Interviewer: The target is a DUF2288 domain-containing protein from an unclassified Cyanobacterium, possibly one domain of it: MSDLKTQLQEQIAEIDWKDLIPHAQRDVIIVVHDNLDLIEVANAIALNDTKTIENLISEQLIQKPNTEQLSQWNSQPTTQFQTVIVQPFVLIKNCQ

The starting nanobody, numbered sequentially along its chain, is: EVQLVESGGGLVQAGGSLRLSCVASGITDGILFMAWYRQPPGNERDWVATILGPLPFYADSVKGRFTVSRDNAKNTLYLQMNSLEPEDTATYYCWDSDNEIWGQGTLVTVSS

Backbone model:
Amino acid sequence: MSDLKTQLQEQIAEIDWKDLIPHAQRDVIIVVHDNLDLIEVANAIALNDTKTIENLISEQLIQKPNTEQLSQWNSQPTTQFQTVIVQPFVLIKNCQ
Amino acid sequence: EVQLVESGGGLVQAGGSLRLSCVASGITDGILFMAWYRQPPGNERDWVATILGPLPFYADSVKGRFTVSRDNAKNTLYLQMNSLEPEDTATYYCWDSDNEIWGQGTLVTVSS
């Protein structure tokens, strides 16, 4: 594991949606599909891996929160997410 | 070597529009992660908008009025600014995440 991946792994935290709301209000949340490794996505953004990130976006495997997701999570604010920061972005993945 | 050059600033009346450009010379893999910031006179530099690939992100103060976009064929990041207000008066800077560099800035003055 690279030094960057190790640093990202150390940042992972499980955060309730209620504590993520300020980040959603600042429009910095990126939702990562449940089947993806959160650290691999964070690493790709941090290393400017254009092809990987463009493909993930085009396949809707990473995306901004949509209206339906926000409504659902706002109604259940204790929903937990794995969370990592690649400034200014806050990457979240639903806990499984 | 990557260099960022902003252009398109100027004097515009409130309610008007401007489009800023940031040419990123030396980029070979296209624009992935770049941003616009602005520094109002006498104030600190504030975040305005960020692009991650095709995904745009905006500060609350500009959401709905500004649009960030890219043209990878021209290695250019754009900021379309509509419904400009005097509070938008600032020097606008382009920032590139990969090289952690700033442009020299382009001044936007919005008169009432």
């Amino acid at each position: 594991m690279s030094d960057l991946k190790t640093q990202l792994q150390e940042q992972i935290a499980e955060i309730d949606w209620k504590d993520l709301i300020p980040h959603a209000q600042r429009d910095v949340i990126i939702v990562v599909h449940d089947n993806l490794d959160l650290i691999e996505v964070a690493n790709a953004i941090a290393l400017n891996d254009t092809k990987t990130i463009e493909n993930l976006i085009s396949e809707q495997l990473i995306q901004k929160p949509n209206t339906e997701q926000l409504s659902q999570w706002n109604s259940q604010p204790t929903t937990q997410f794995q969370t990592v920061i690649v400034q200014p972005f806050v990457l979240i993945k639903n806990c499984q | 070597e990557v260099q960022l050059v902003e252009s398109g600033g100027g004097l515009v009346q409130a309610g008007g529009s401007l489009r800023l450009s940031c040419v990123a010379s030396g980029i070979t893999d296209g624009i992935l992660f770049m941003a616009w910031y602005r520094q109002p006179p006498g104030n600190e530099r504030d975040w305005v908008a960020t692009i991650l690939g095709p995904l745009p992100f905006y500060a609350d103060s500009v959401k709905g009025r500004f649009t960030v976009s890219r043209d990878n064929a021209k290695n250019t990041l754009y900021l379309q600014m509509n419904s400009l207000e005097p509070e938008d008066t600032a020097t606008y800077y382009c920032w590139d995440s990969d090289n952690e560099i700033w442009g020299q800035g382009t001044l936007v003055t919005v008169s009432s």

Designer: All structures and outcomes here are computed rather than measured, with changes in binding reflecting how a structure prediction model rates each variant's interface.

Interviewer: The first candidate changes the binder's G to Y at position 30 in CDR1 and Y to N at position 58 in CDR2. How does it fare?

Designer: It comes out behind in the prediction, so the starting design remains the reference. G30 grazes target T50, and Y58 makes a backbone hydrogen bond to target D27. The model cannot place the candidate reliably, which leaves the responsible substitution unclear.

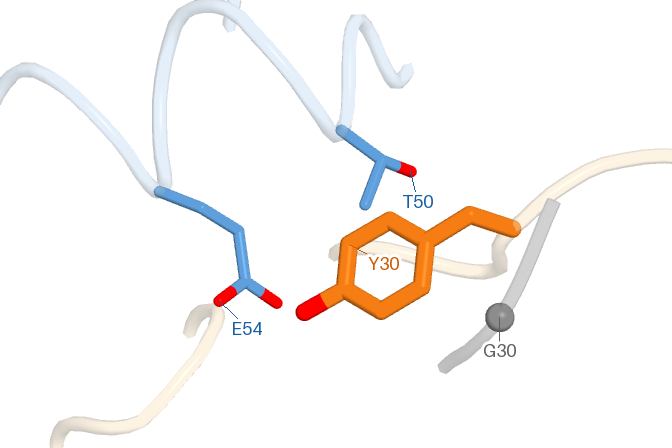
G to Y at position 30, overlaid on the reference pose near target T50 and E54, with the old side chain gray, the new one orange and target residues blue. Dashes in these pictures mark polar contacts in a single prediction; the text counts only contacts that most of the models share.

Interviewer: What about D to S at position 29 and F to H at position 33, both in CDR1?

Designer: This candidate is less likely to bind, by the model, and is dropped. In the reference, D29 brushes target T50, while F33 rests against target I45, P88 and F89. Histidine is a more polar ring, but with two substitutions and no dependable pose, I cannot blame it.

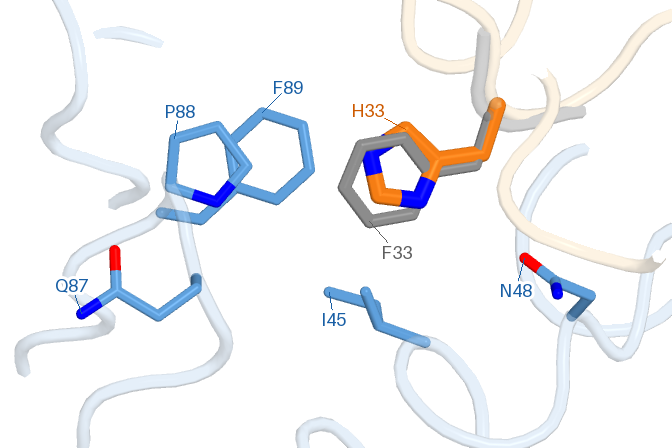
F to H at position 33, with target I45, N48, Q87, P88 and F89.

Interviewer: And F to Q at position 33, alone?

Designer: That comes out ahead in the prediction and becomes the reference. Of the phenylalanine's partners, Q33 keeps only target F89, while binder D98 gains a hydrogen bond to target N48. A slimmer, flexible side chain may let neighboring polar groups settle better.

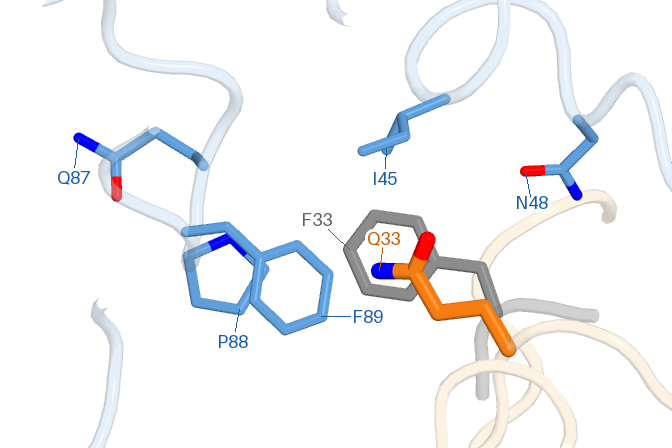
F to Q at position 33, with target I45, N48, Q87, P88 and F89.

Interviewer: Suppose we change P to G at position 56 in CDR2 and D to Y at position 98 in CDR3.

Designer: The prediction puts this far ahead, and both carry forward. G56 retains proline's backbone hydrogen bond to target K64. Y98 gives up aspartate's hydrogen bond to target N48 but lies against both L47 and N48. Binder Q33 now hydrogen bonds to target N48 and the I45 backbone, and binder T50 meets target F89. The ring plausibly covers more surface while glutamine takes over the polar role, though the substitutions share the credit.

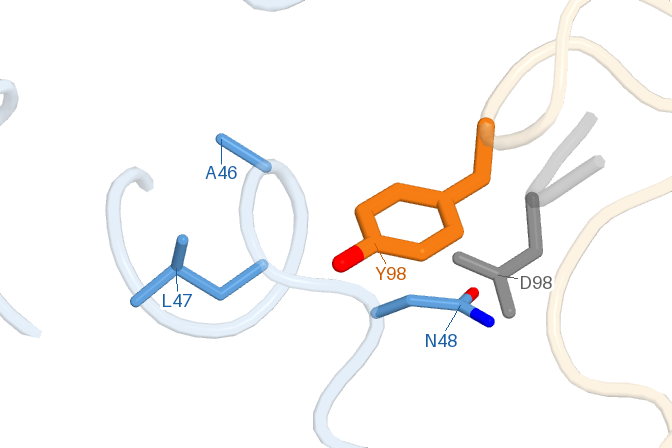
D to Y at position 98, with target A46, L47 and N48.

Interviewer: How about T to S at position 28 in CDR1?

Designer: It comes out level in the prediction, and the reference stays. Neither residue touches the target consistently, so the lost methyl group probably matters little.

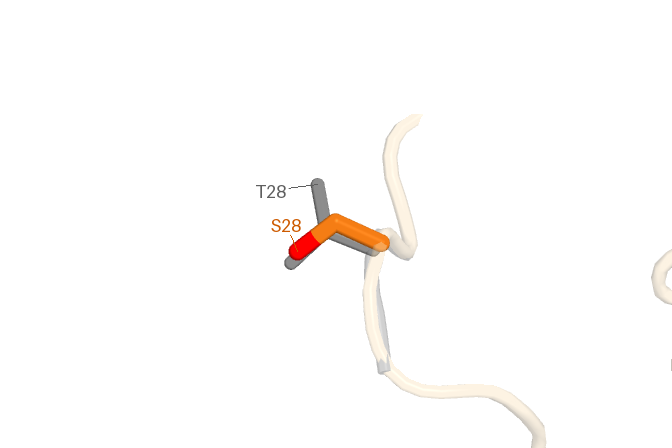
T to S at position 28, with no target residue close enough to draw.

Interviewer: Take D to H at position 29, L to F at position 55 and F to K at position 57.

Designer: By the model, that candidate is much less likely to bind, and it is discarded. In the reference, D29 skims target T50, L55 leans on target I57, and F57 nestles among target D27, I30, K64 and F89. The candidate has no trustworthy pose. Replacing that central CDR2 ring with a positive charge near K64 is a plausible cause, but it is not isolated.

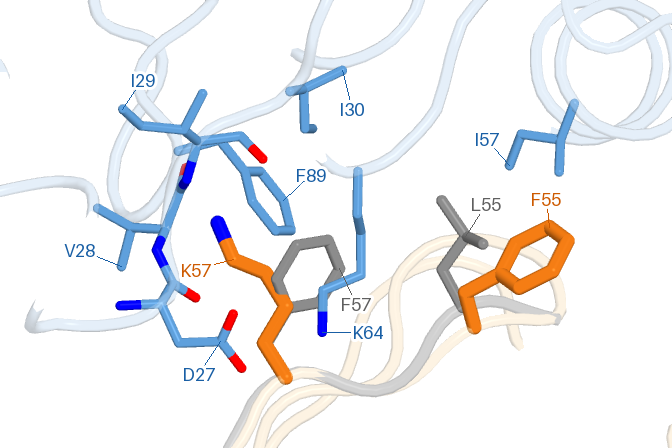
F to K at position 57 and L to F at position 55, overlaid on the reference pose near target D27, I30, I57, K64 and F89.

Interviewer: What happens with L to N at position 55, G to L at position 56 and F to T at position 57?

Designer: It falls far behind in the prediction, leaving the reference unchanged. Again the model finds no convincing placement. Smaller polar residues replace the side chains that cover target I57 and the patch around I30 and F89, which probably sacrifices hydrophobic contact. Leucine also adds bulk where G56 bonds to target K64.

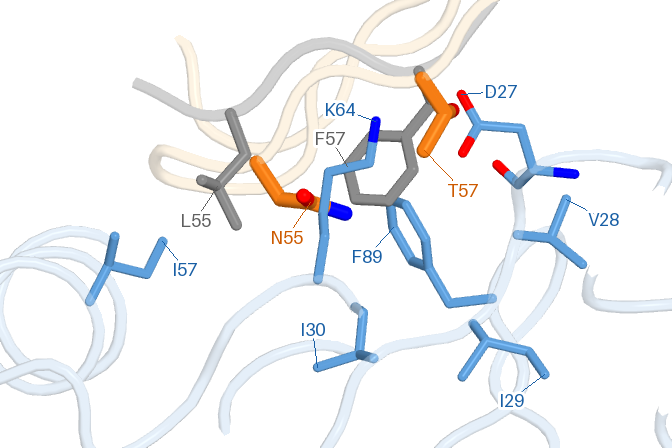
F to T at position 57 and L to N at position 55, overlaid on the reference pose near target D27, I30, I57, K64 and F89.

Interviewer: Consider P to T at position 54 in CDR2, with S to N at position 97 and N to R at position 99 in CDR3.

Designer: This one is more likely to bind, by the model, and becomes the reference. T54 touches target I57 more lightly than proline does. Positions 97 and 99 previously have no consistent partner, but N97 hydrogen bonds to the target Q87 backbone and R99 just reaches target N48. Binder D29 also gains a backbone hydrogen bond to target T50, and F57 adds target V28. The new bonds may explain the gain, but no substitution earns it individually.

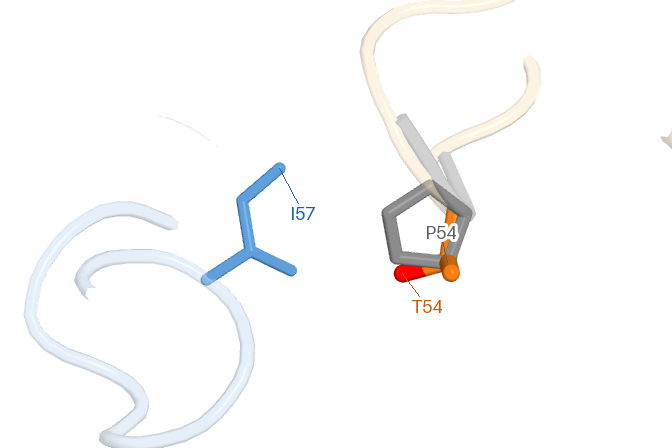
P to T at position 54, beside target I57.

Interviewer: What of L to N at position 32 in CDR1 and G to A at position 53 in CDR2?

Designer: The prediction shows essentially no difference, so neither is kept. L32 sits against target N48, T50 and I53, whereas N32 loses I53 and hydrogen bonds to the other two. G53 grazes target I57, while A53 meets target E54. Polar bonding may roughly compensate for lost hydrophobic contact.

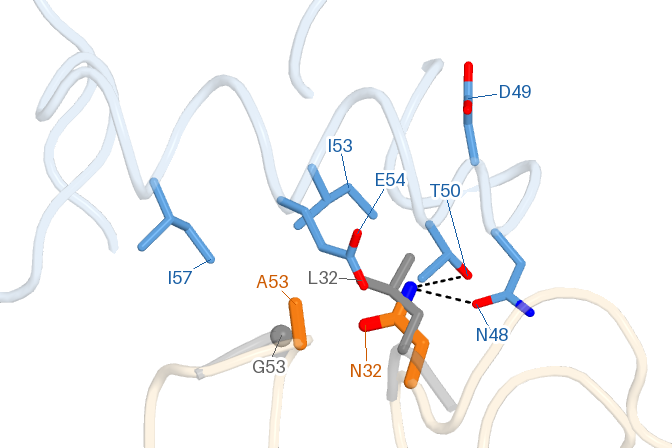
L to N at position 32 and G to A at position 53, with target N48, T50, I53, E54 and I57.

Interviewer: And G to I at position 30 with L to I at position 55?

Designer: That pair comes out far behind in the prediction and is dropped. Binder I30 presses against target T50 and bonds to it through the backbone, while I55 adds target K64 to its I57 contact. But CDR1 rearranges. L32 gains target I45 and backbone bonds to target N48 and T50, as Q33 loses both hydrogen bonds and D29 loses its own. The new contacts apparently do not replace the old ones.

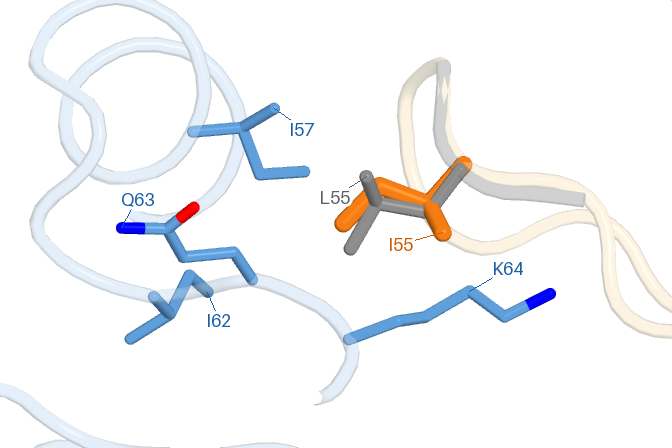
L to I at position 55, with target I57, I62, Q63 and K64.

Interviewer: What if L to I at position 55 comes with D to R at position 29?

Designer: The candidate is about as likely to bind, by the model, and the reference stands. I55 again touches target I57 and K64, and R29 only brushes target T50, without the backbone bond. Isoleucine thus seems tolerable at 55, which points toward position 30 for the previous loss.

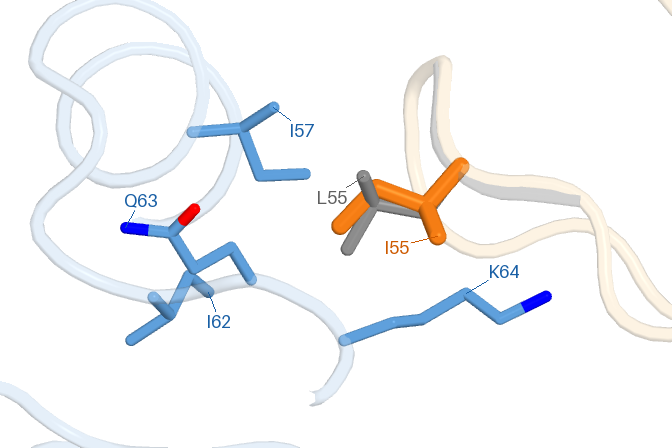
L to I at position 55, with target I57, I62, Q63 and K64.

Interviewer: How does Y to F at position 58 do?

Designer: It draws level in the prediction, so tyrosine stays. Both residues bond to target D27 through their backbone, which suggests the hydroxyl is dispensable.

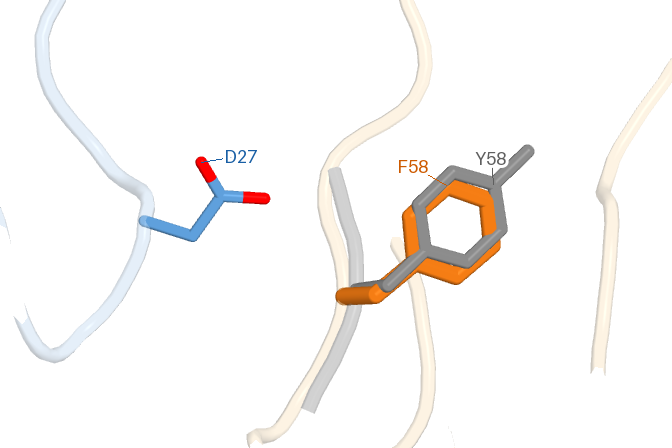
Y to F at position 58, beside target D27.

Interviewer: Now L to G at position 32, L to F at position 55 and N to Y at position 97?

Designer: Binding is much less likely, by the model, and none carries forward. G32 loses target I53 and only skims N48 and T50. F55 spreads from target I57 to I62, Q63 and K64. Y97 trades the backbone bond with target Q87 for contact with P88. Binder Q33 settles against target I45 and F89 but loses its bond to N48, and F57 loses target V28. The larger rings apparently cannot offset these losses, and may contribute to them.

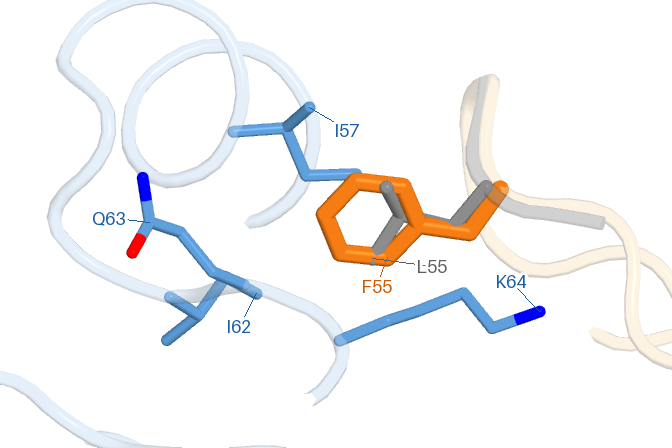
L to F at position 55, with target I57, I62, Q63 and K64.

Interviewer: What about I to N at position 31 in CDR1?

Designer: It lands far behind in the prediction and is rejected. I31 only grazes target E54, and N31 only grazes target N48 and T50. Yet binder G30 and L32 form backbone bonds to target N48, L32 reaches target I45, and the hydrogen bonds from D29 and Q33 disappear. I infer that isoleucine helps shape the loop, despite hardly meeting the target.

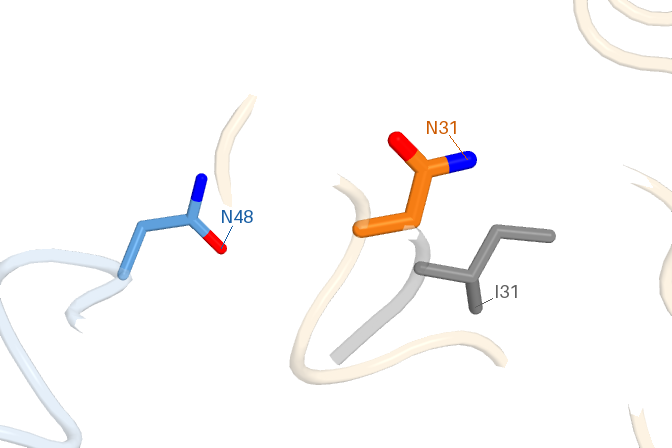
I to N at position 31, near target N48.

Interviewer: And F to L at position 57 with Y to N at position 98?

Designer: The model makes this far less likely to bind, so the reference holds. F57's contacts with target D27, V28, I30, K64 and F89 vanish, as do Y98's with target L47 and N48. Neither replacement finds a lasting partner, and the nanobody sits differently on the target. The rings probably act as anchors, though their separate roles are unresolved.

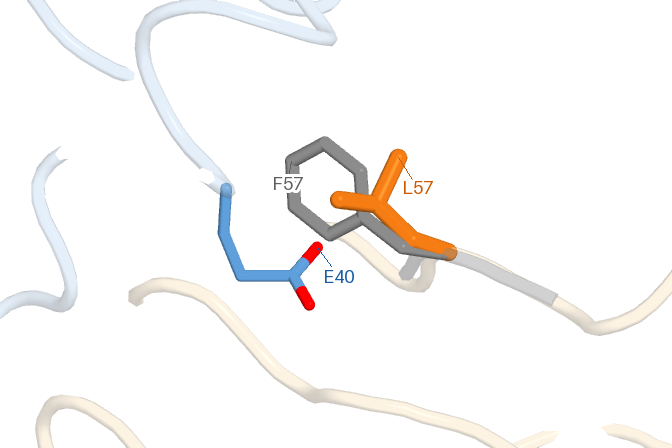
F to L at position 57, with the reference binder overlaid on the new pose near target E40.

Interviewer: Take G to P at position 30, Y to F at position 58 and Y to N at position 98.

Designer: This comes out far behind in the prediction and is not kept. P30 rests more fully against target T50, F58 keeps the backbone bond to target D27, and N98 retains target N48 but loses L47. Binder Q33 touches target F89, but its hydrogen bonds and D29's are gone. Since F58 alone is neutral, suspicion falls on the stiffened CDR1, the missing ring at 98, or both.

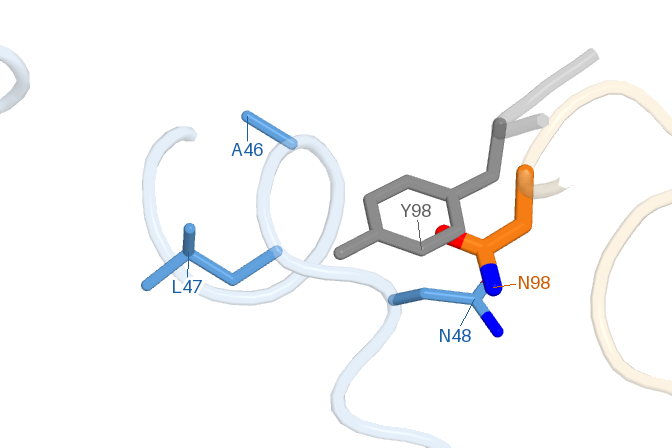
Y to N at position 98, with target A46, L47 and N48.

Interviewer: What about D to S at position 29, G to P at position 56 and N to R at position 97?

Designer: It comes out behind in the prediction, and the reference remains. S29 loses the backbone bond to target T50. P56 preserves the bond to target K64, while R97 keeps the one to the target Q87 backbone and adds contact with P88. These contacts do not explain the drop well, since the R29 candidate loses the same bond and stays level.

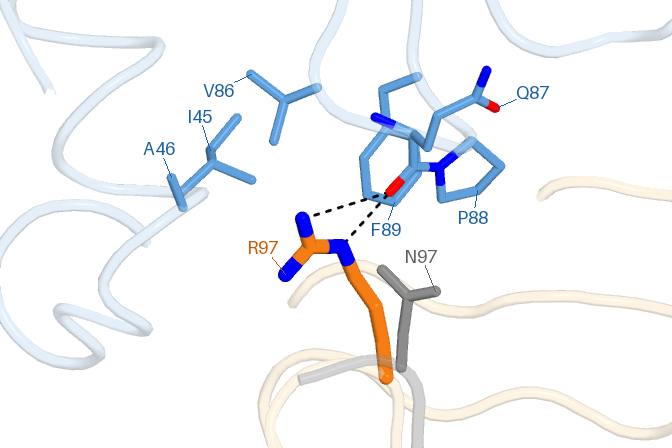
N to R at position 97, with target I45, A46, Q87, P88 and F89.

Interviewer: Which design is best overall?

Designer: The current reference, which is far more likely to bind than the start, by the model, and has a confidently predicted interface. It carries Q33, T54, G56, N97, Y98 and R99: EVQLVESGGGLVQAGGSLRLSCVASGITDGILQMAWYRQPPGNERDWVATILGTLGFYADSVKGRFTVSRDNAKNTLYLQMNSLEPEDTATYYCWDNYREIWGQGTLVTVSS

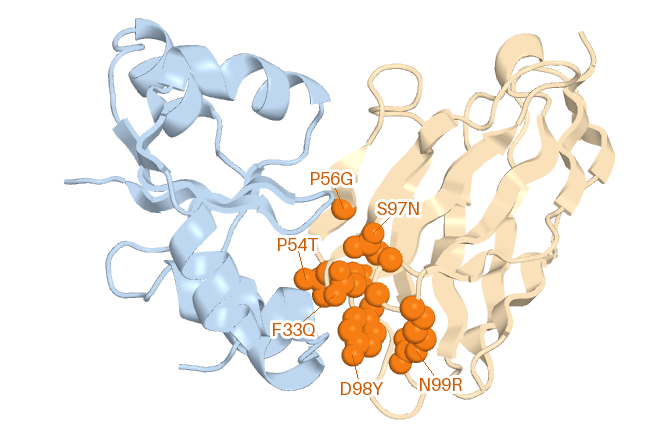
The final complex, with the target pale blue, the binder pale orange and side chains that differ from the start as orange spheres.

Interviewer: What does this target want from a binder?

Designer: The predictions favor aromatic rings at binder position 57, against target V28, I30 and F89, and at 98, against target L47 and N48. They favor glutamine at 33, bonding to target N48 and the I45 backbone, and asparagine at 97, reaching the target Q87 backbone. Leucine or isoleucine suits position 55, beside target I57, and position 32 accepts leucine or, alongside A53, asparagine.

Binder T50 and L52 against target F89, a salt bridge from framework R70 to target E54, and backbone bonds from binder 56 and 58 to target K64 and D27 persist from start to finish, although the contribution of each is untested.

The predictions disfavor candidates that remove either ring, replace G30, or put asparagine at 31. Much of that evidence comes from combined substitutions, but every candidate shown to lose Q33's bond to target N48 falls far behind, even when it gains other contacts.